# Fitting a nanobody to a helical face of EngB

A glutamine stands out from a helix on EngB, a probable bacterial GTP-binding protein. In the starting model of this 121-residue nanobody, backbone groups from two binding loops, CDR1 and CDR2, gather around it to form hydrogen bonds. Every structure and outcome here is a computer prediction, and none has been tested in the lab.

Target sequence: MRITRVEYVISAASPRQFPREGLPEIAFVGRSNVGKSSLLNSLAQRKNLAKVSQTPGKTRLINFFRINNHCFFVDLPGYGFARVPKSVKEHWSKLLDHYLRNRKELVGVVQLVDLRHPPSAEDCQMFAWLQNYGIPVFVVGTKADKLPRGRRREQEKQVAEVLGLPPGVPLVSHSAKTGEGREELLRLLEKWVLQASS

Starting nanobody: QVQLQESGGGLVQPGGSLRLSCAASGRTVRESIVSWFRQAPGKEREFVAVALFLFDGTFYADSVQGRFTVSRDDAKNTVYLQMNSLKPEDTAVYYCAISRYGPSPQRYGYWGQGTQVTVSS

Here is the predicted structure of the unmutated complex.
Amino acid sequence: MRITRVEYVISAASPRQFPREGLPEIAFVGRSNVGKSSLLNSLAQRKNLAKVSQTPGKTRLINFFRINNHCFFVDLPGYGFARVPKSVKEHWSKLLDHYLRNRKELVGVVQLVDLRHPPSAEDCQMFAWLQNYGIPVFVVGTKADKLPRGRRREQEKQVAEVLGLPPGVPLVSHSAKTGEGREELLRLLEKWVLQASS
Amino acid sequence: QVQLQESGGGLVQPGGSLRLSCAASGRTVRESIVSWFRQAPGKEREFVAVALFLFDGTFYADSVQGRFTVSRDDAKNTVYLQMNSLKPEDTAVYYCAISRYGPSPQRYGYWGQGTQVTVSS
Repeated sequence: MRITRVEYVISAASPRQFPREGLPEIAFVGRSNVGKSSLLNSLAQRKNLAKVSQTPGKTRLINFFRINNHCFFVDLPGYGFARVPKSVKEHWSKLLDHYLRNRKELVGVVQLVDLRHPPSAEDCQMFAWLQNYGIPVFVVGTKADKLPRGRRREQEKQVAEVLGLPPGVPLVSHSAKTGEGREELLRLLEKWVLQASS
Repeated sequence: QVQLQESGGGLVQPGGSLRLSCAASGRTVRESIVSWFRQAPGKEREFVAVALFLFDGTFYADSVQGRFTVSRDDAKNTVYLQMNSLKPEDTAVYYCAISRYGPSPQRYGYWGQGTQVTVSS
């Protein structure tokens, strides 16, 4: 996938605000501060995606970015919000459940985990959530540049083991700083878009 | 040491309701992947429901969808299975289980001893 055009379209707080363009959608999810905005900027080679997702009032919305007029990148709200009211967590969960259960345009999810640490309970429950919907998923281990090369394989194996990653589900190590994993991830995402267009 | 104790089973007429409890110790149910399974005589243990409480996520086997509901009480560290509109085919020993890891079936490391549910007229 070569990305030449990126357009912010909408930040949705409810399903009625979801775009009706019929394009395939790739969603991105991860714990807050996992590096999701940096990954999106790295994939699109743009700085403005991070700016939108960090705007006050939009960090808990679903952000839609049109890519090459062929698909959407869908920025889901980050999880791991221990200091927010219960009602906010419930709204987040209902909006996400509705999107994952009912959104026909959704072709796959990229789940981000911090490669430096074992996956959290929230990471494991999010992965189980995606698996129970039967949604295609890739796992991206972020901040790969923060690991010594000699520890990379061990951490990748630990992340896969703790998540319970099935055979055939990719784990891609990525660094927004070095560009590691960008081209591999874009190739994998292109497969999802092409399969949806057949 | 993780321990699970199911309770609340019994005899009920078709169309009736029961609520099963799974009291846990040694691990918080909120942060765990918690599942319900059942086993009828002469059959394999089958999946009933899974709860992903950090996200209010629940999933049910097709045979119980719309009739069974999973919930929790964090103060009691207990998971509930509310069973409504019960049918004779729901007759089984019901088990709760806590996964140590993600949803891999081979990774459910902690199981209760089970509680019998019998649906009969």

Numbering runs sequentially along each chain, without an antibody numbering scheme. The glutamine is the target's Q125, and one helical turn away lie A128 and W129. Each round makes one substitution in the best design so far and is compared with that design.

## The loops around Q125 and G164

Round 1 changes R to Q at position 107, in CDR3, and predicted affinity rises. The arginine has no consistent partner, whereas the glutamine rests against the target's G164. A shorter, neutral side chain may settle more easily beside this loop. Q107 is carried forward.

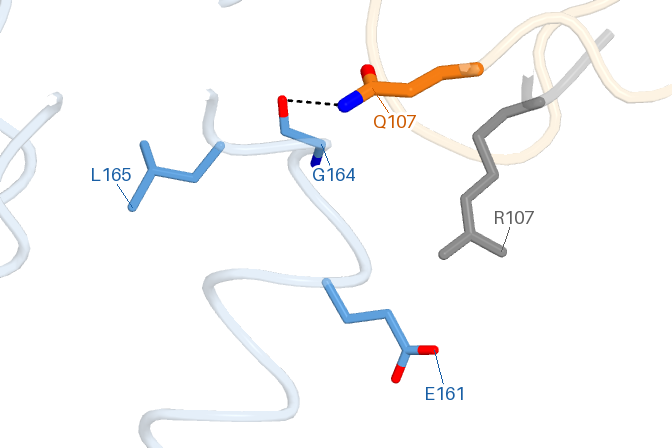
R to Q at position 107 near the target's E161, G164 and L165, with the old side chain gray, the new one orange and target residues blue. In every panel, a dashed line is a polar contact in that particular model; the discussion ignores those that don't recur across predictions.

Round 2 tries E to F at position 31, in CDR1, and the modelled interface deteriorates sharply. The glutamate only grazes the target's A121 and Q125, yet with phenylalanine the nanobody has no reliable placement. The contacts do not explain so large a loss, and E31 stays.

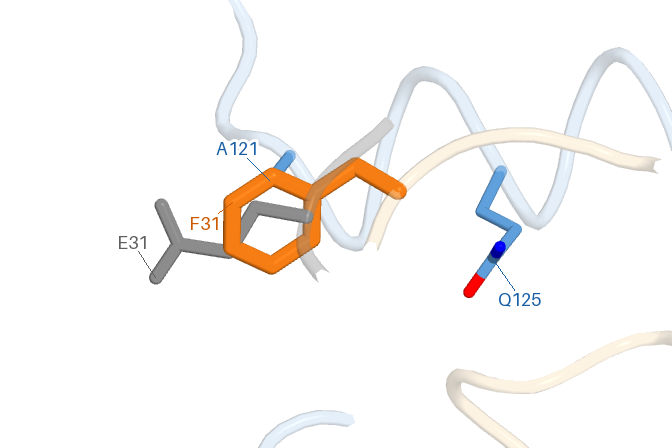
E to F at position 31, with the target's A121 and Q125.

In round 3, F to Y at position 53 of CDR2 is computed to be highly unfavorable. F53 bonds to the target's Q125 through its backbone, which tyrosine could also do, but the variant's binding mode is uncertain. Why an added hydroxyl costs so much is unclear. F53 is retained.

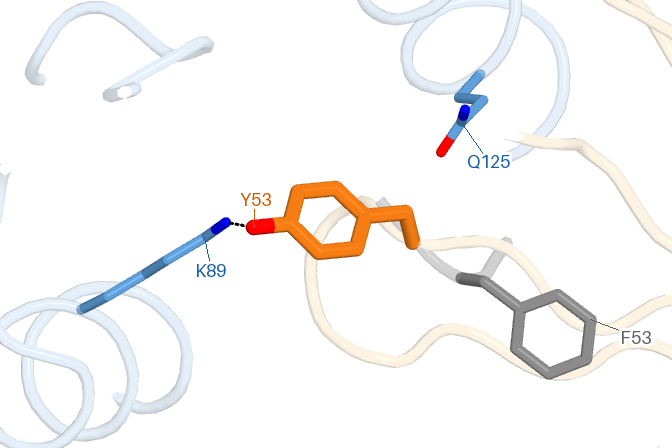
F to Y at position 53, with the target's K89 and Q125.

With Y to L at position 101, round 4 is predicted to bind far more weakly. This CDR3 tyrosine lies against the target's E161 and V162, and the leucine variant yields no trustworthy complex. Leucine may lack the reach or polar tip that this partly charged patch suits. The tyrosine remains.

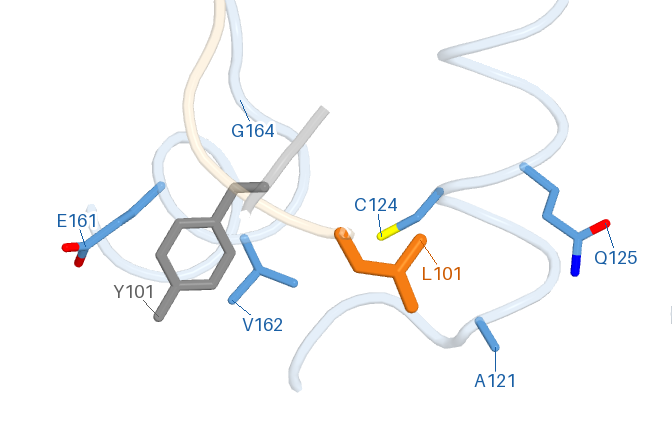
Y to L at position 101, with target residues including E161, V162 and G164.

## CDR2 across the W129 face

Round 5 substitutes L to S at position 52, and predicted affinity falls steeply. The leucine nestles against the target's Q125, A128 and W129, while the serine variant cannot be placed with confidence. Small, polar serine probably leaves this hydrophobic surface poorly covered, so L52 stays.

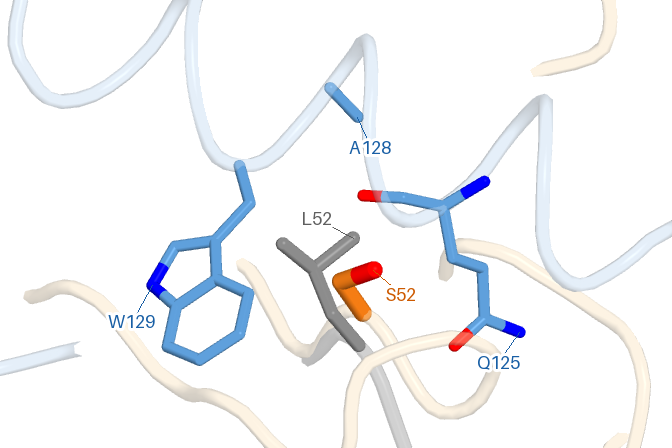
L to S at position 52, overlaid on the earlier design's pose beside the target's Q125, A128 and W129.

F to L at position 59, in round 6, is predicted to impair binding severely. The phenylalanine spans the target's W129, N132 and Y133, and with leucine no dependable arrangement emerges. Both side chains are hydrophobic, which suggests that the broad, flat ring matters beside these aromatic neighbors. F59 is kept.

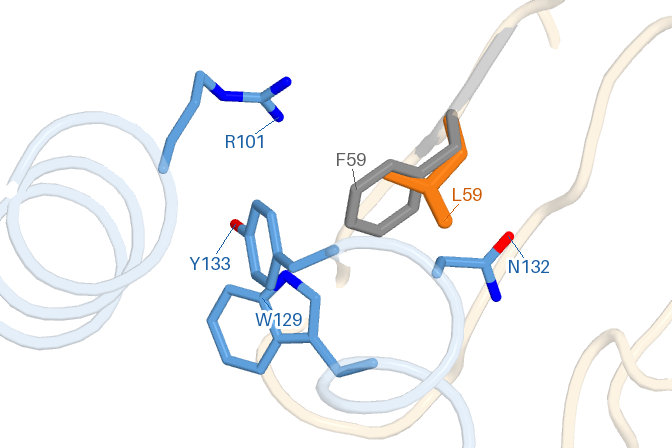
F to L at position 59, overlaid on the earlier design's pose near the target's W129, N132 and Y133.

Round 7 brings G to R at position 57, and the modelled interface improves. Glycine makes no lasting contact. Arginine reaches the target, forming a salt bridge with D97 and a hydrogen bond to S93 while lying against W129. Its chemistry plausibly fits twice over, with a hydrocarbon stem for the tryptophan and a positive tip for the aspartate. R57 joins Q107 in the best design so far.

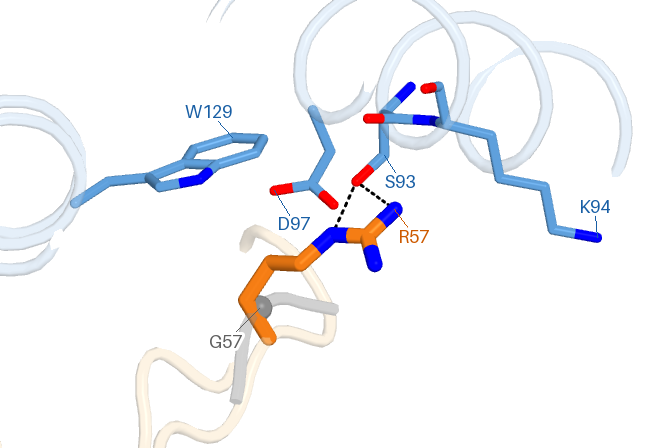
G to R at position 57, with the target's S93, K94, D97 and W129.

Round 8 makes the substitution L to N at position 52, which is computed to be strongly unfavorable. Leucine's packing against the target's Q125, A128 and W129 gives way to an uncertain complex. Asparagine is close to leucine in size, so this result and the serine one together point to a need for nonpolar character. Leucine stays.

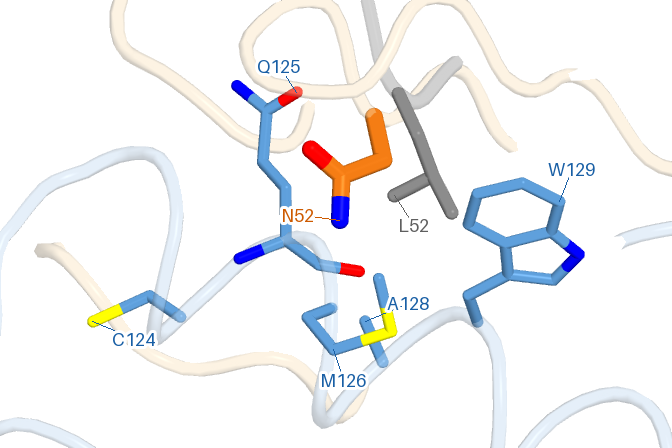
L to N at position 52, overlaid on the earlier design's pose around the target's Q125, A128 and W129.

In round 9, F to N at position 55 produces a large fall in predicted affinity. The phenylalanine occupies a pocket lined by the target's Y79, W92, E122, Q125, M126 and W129, and its backbone bonds to S93. The asparagine variant finds no convincing fit. Burying an amide among so many greasy side chains probably costs more in lost hydration than it returns, and the substitution is dropped.

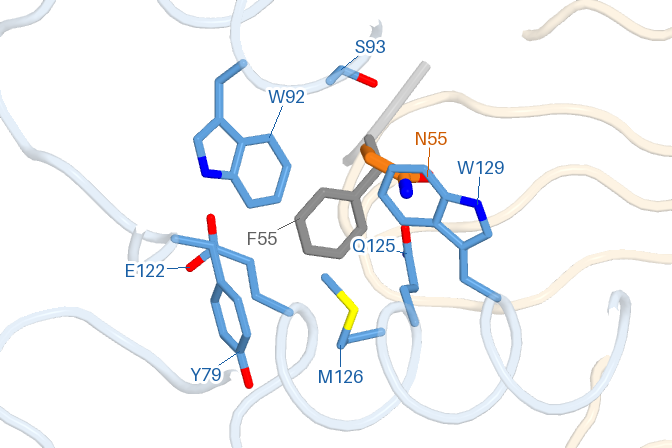
F to N at position 55, overlaid on the earlier design's pose among the target's Y79, W92, M126 and W129.

## CDR3 beside E161 and G164

Round 10 tests Y to R at position 101, and predicted affinity is essentially unchanged. In this comparison the tyrosine touches the target's G164. Arginine touches both G164 and E161, and the binder's G102 gains a backbone hydrogen bond with the target's L163, though these additions bring no net benefit. Tyrosine and arginine share length and a polar end, which may be what leucine lacks. Y101 stays.

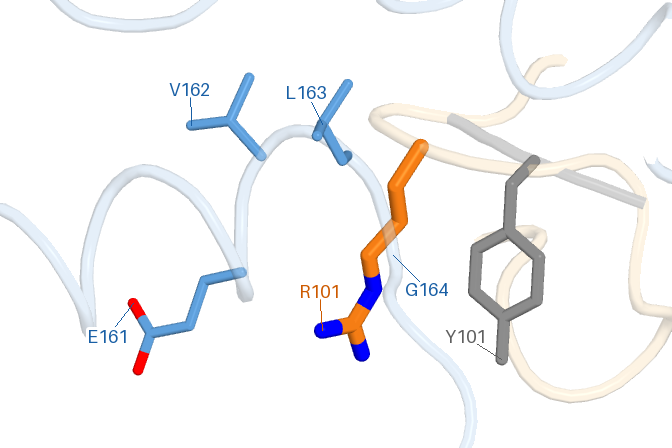
Y to R at position 101, with the old binder overlaid on the new pose beside the target's E161, V162, L163 and G164.

## CDR2 from Q125 to D97

F to N at position 53, in round 11, makes the modelled interface deteriorate badly. The backbone bond to the target's Q125 survives, but neighboring contacts shift. The binder's L54 trades A121 for M126, its F55 loses E122 and Q125 while gaining S93, and its G102 picks up a backbone bond to V162. Since both replacements at 53 add polarity, the nonpolar ring may support the shape of the loop. F53 remains.

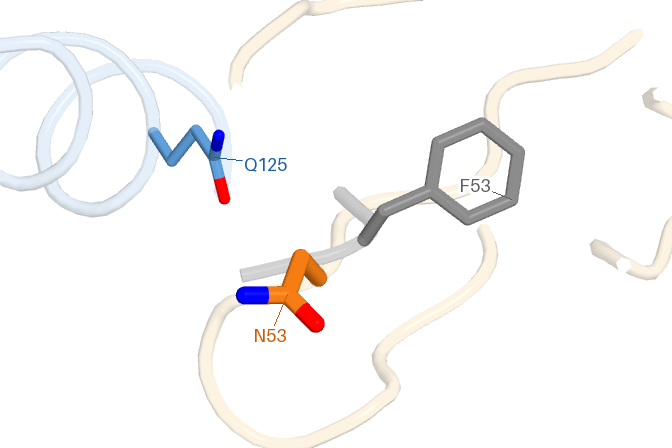
F to N at position 53, with the target's Q125.

After F to L at position 55 in round 12, the nanobody is predicted to bind more tightly. Leucine touches the same pocket residues as phenylalanine and keeps the backbone bond to the target's S93. The binder's D56 now also bonds to S93 through its backbone. Taken with the asparagine result, this suggests that the pocket needs a hydrophobic occupant, and that a more compact one lets the loop sit better. L55 is carried forward.

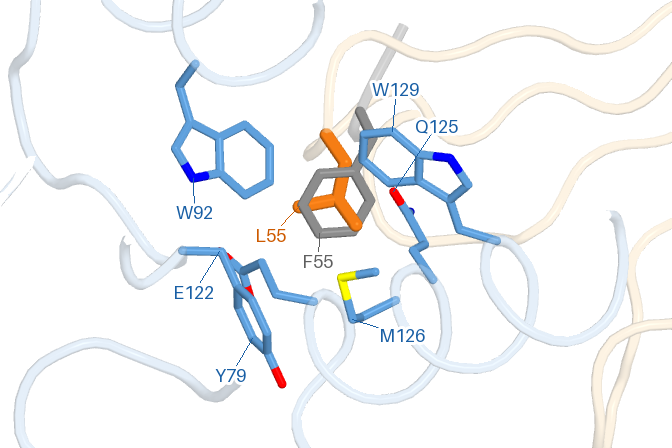
F to L at position 55, with the target's Y79, W92, E122, Q125, M126 and W129.

Round 13 tries L to F at position 54, a substitution predicted to impair binding greatly. Leucine fits against the target's A121, E122 and Q125, with a backbone bond to Q125. With phenylalanine, the nanobody's position becomes doubtful. The ring may be too bulky this close to the helix, and L54 is retained.

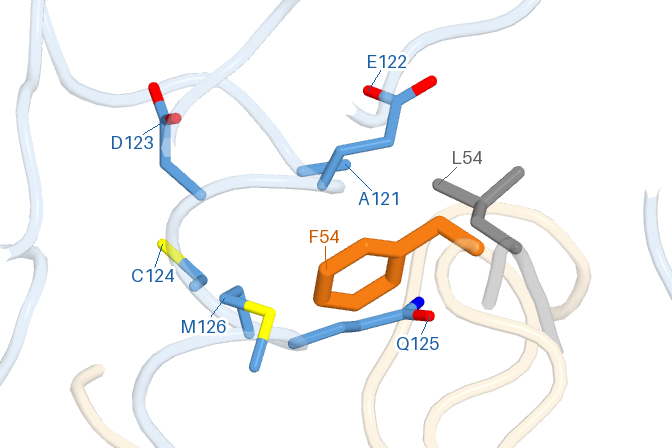
L to F at position 54, overlaid on the earlier design's pose near the target's A121, E122 and Q125.

In round 14, R to Y at position 57 sends predicted affinity sharply down. Tyrosine still lies against the target's D97 and W129, and it hydrogen-bonds to D97 and the target's R101. However, arginine's salt bridge and its bonds to S93 disappear. Elsewhere, the binder's I33 gains contact with A128 while its F59 loses Y133. A neutral hydroxyl seems a poor replacement for the charged group, so R57 stays.

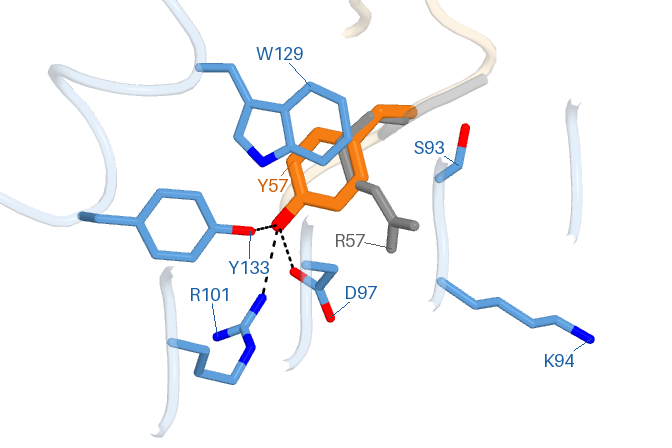
R to Y at position 57, with target residues including S93, D97, R101 and W129.

With L to H at position 52, round 15 is predicted to bind much more weakly. Where leucine covers the target's Q125, A128 and W129, histidine gives no credible docking. Serine, asparagine and histidine differ in size but are all polar, which strengthens the inference that this spot needs a hydrophobic side chain. L52 is kept.

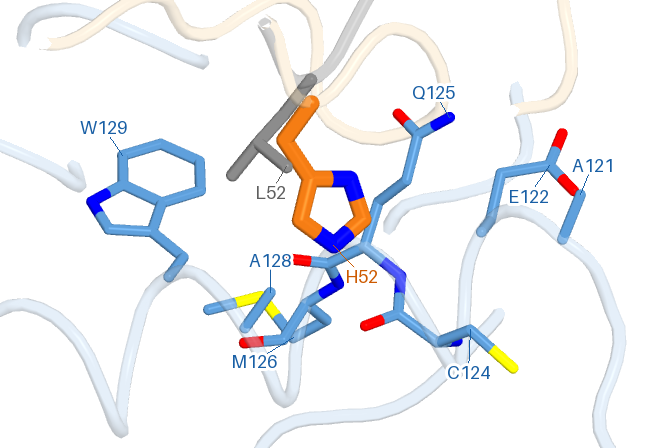
L to H at position 52, overlaid on the earlier design's pose beside the target's Q125, A128 and W129.

## The whole interface

The best design overall comes from round 12 and combines R to Q at position 107, G to R at position 57 and F to L at position 55. It is predicted to bind far more tightly than the starting nanobody, and its interface is modelled with confidence.

Final nanobody: QVQLQESGGGLVQPGGSLRLSCAASGRTVRESIVSWFRQAPGKEREFVAVALFLLDRTFYADSVQGRFTVSRDDAKNTVYLQMNSLKPEDTAVYYCAISRYGPSPQQYGYWGQGTQVTVSS

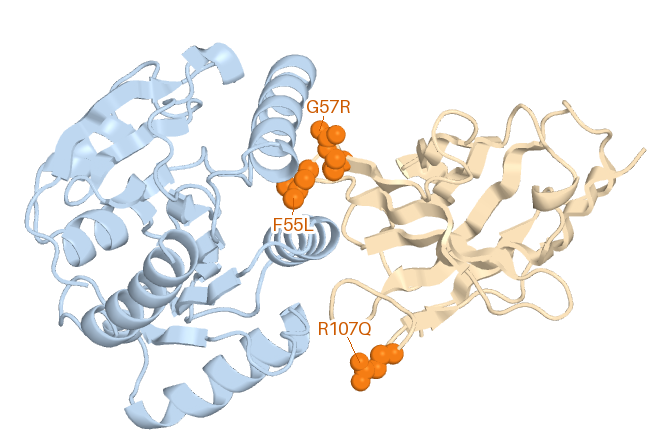
The final complex, with the target pale blue, the binder pale orange and the side chains that differ from the start as orange spheres.

The predictions favor a binder that surrounds the target's Q125 with backbone hydrogen bonds, here from positions 30, 32, 53 and 54, and lets CDR2 carry most of the packing. They favor leucine at 52 against A128 and W129, leucine at 54 beside A121, and leucine at 55 in the pocket by W92 and M126. Phenylalanine is preferred at 59, across W129 and Y133, and at 53, where it may shape the loop. Position 57 does best with arginine, which pairs with D97 and bonds to S93.

In CDR3, the models accept tyrosine or arginine at 101 and prefer glutamine to arginine at 107, although Q107's contact with G164 does not persist in the final complex. They argue against polar side chains at 52, 53 and 55, phenylalanine at 31 or 54, leucine at 59 or 101, and giving up the positive charge that faces D97.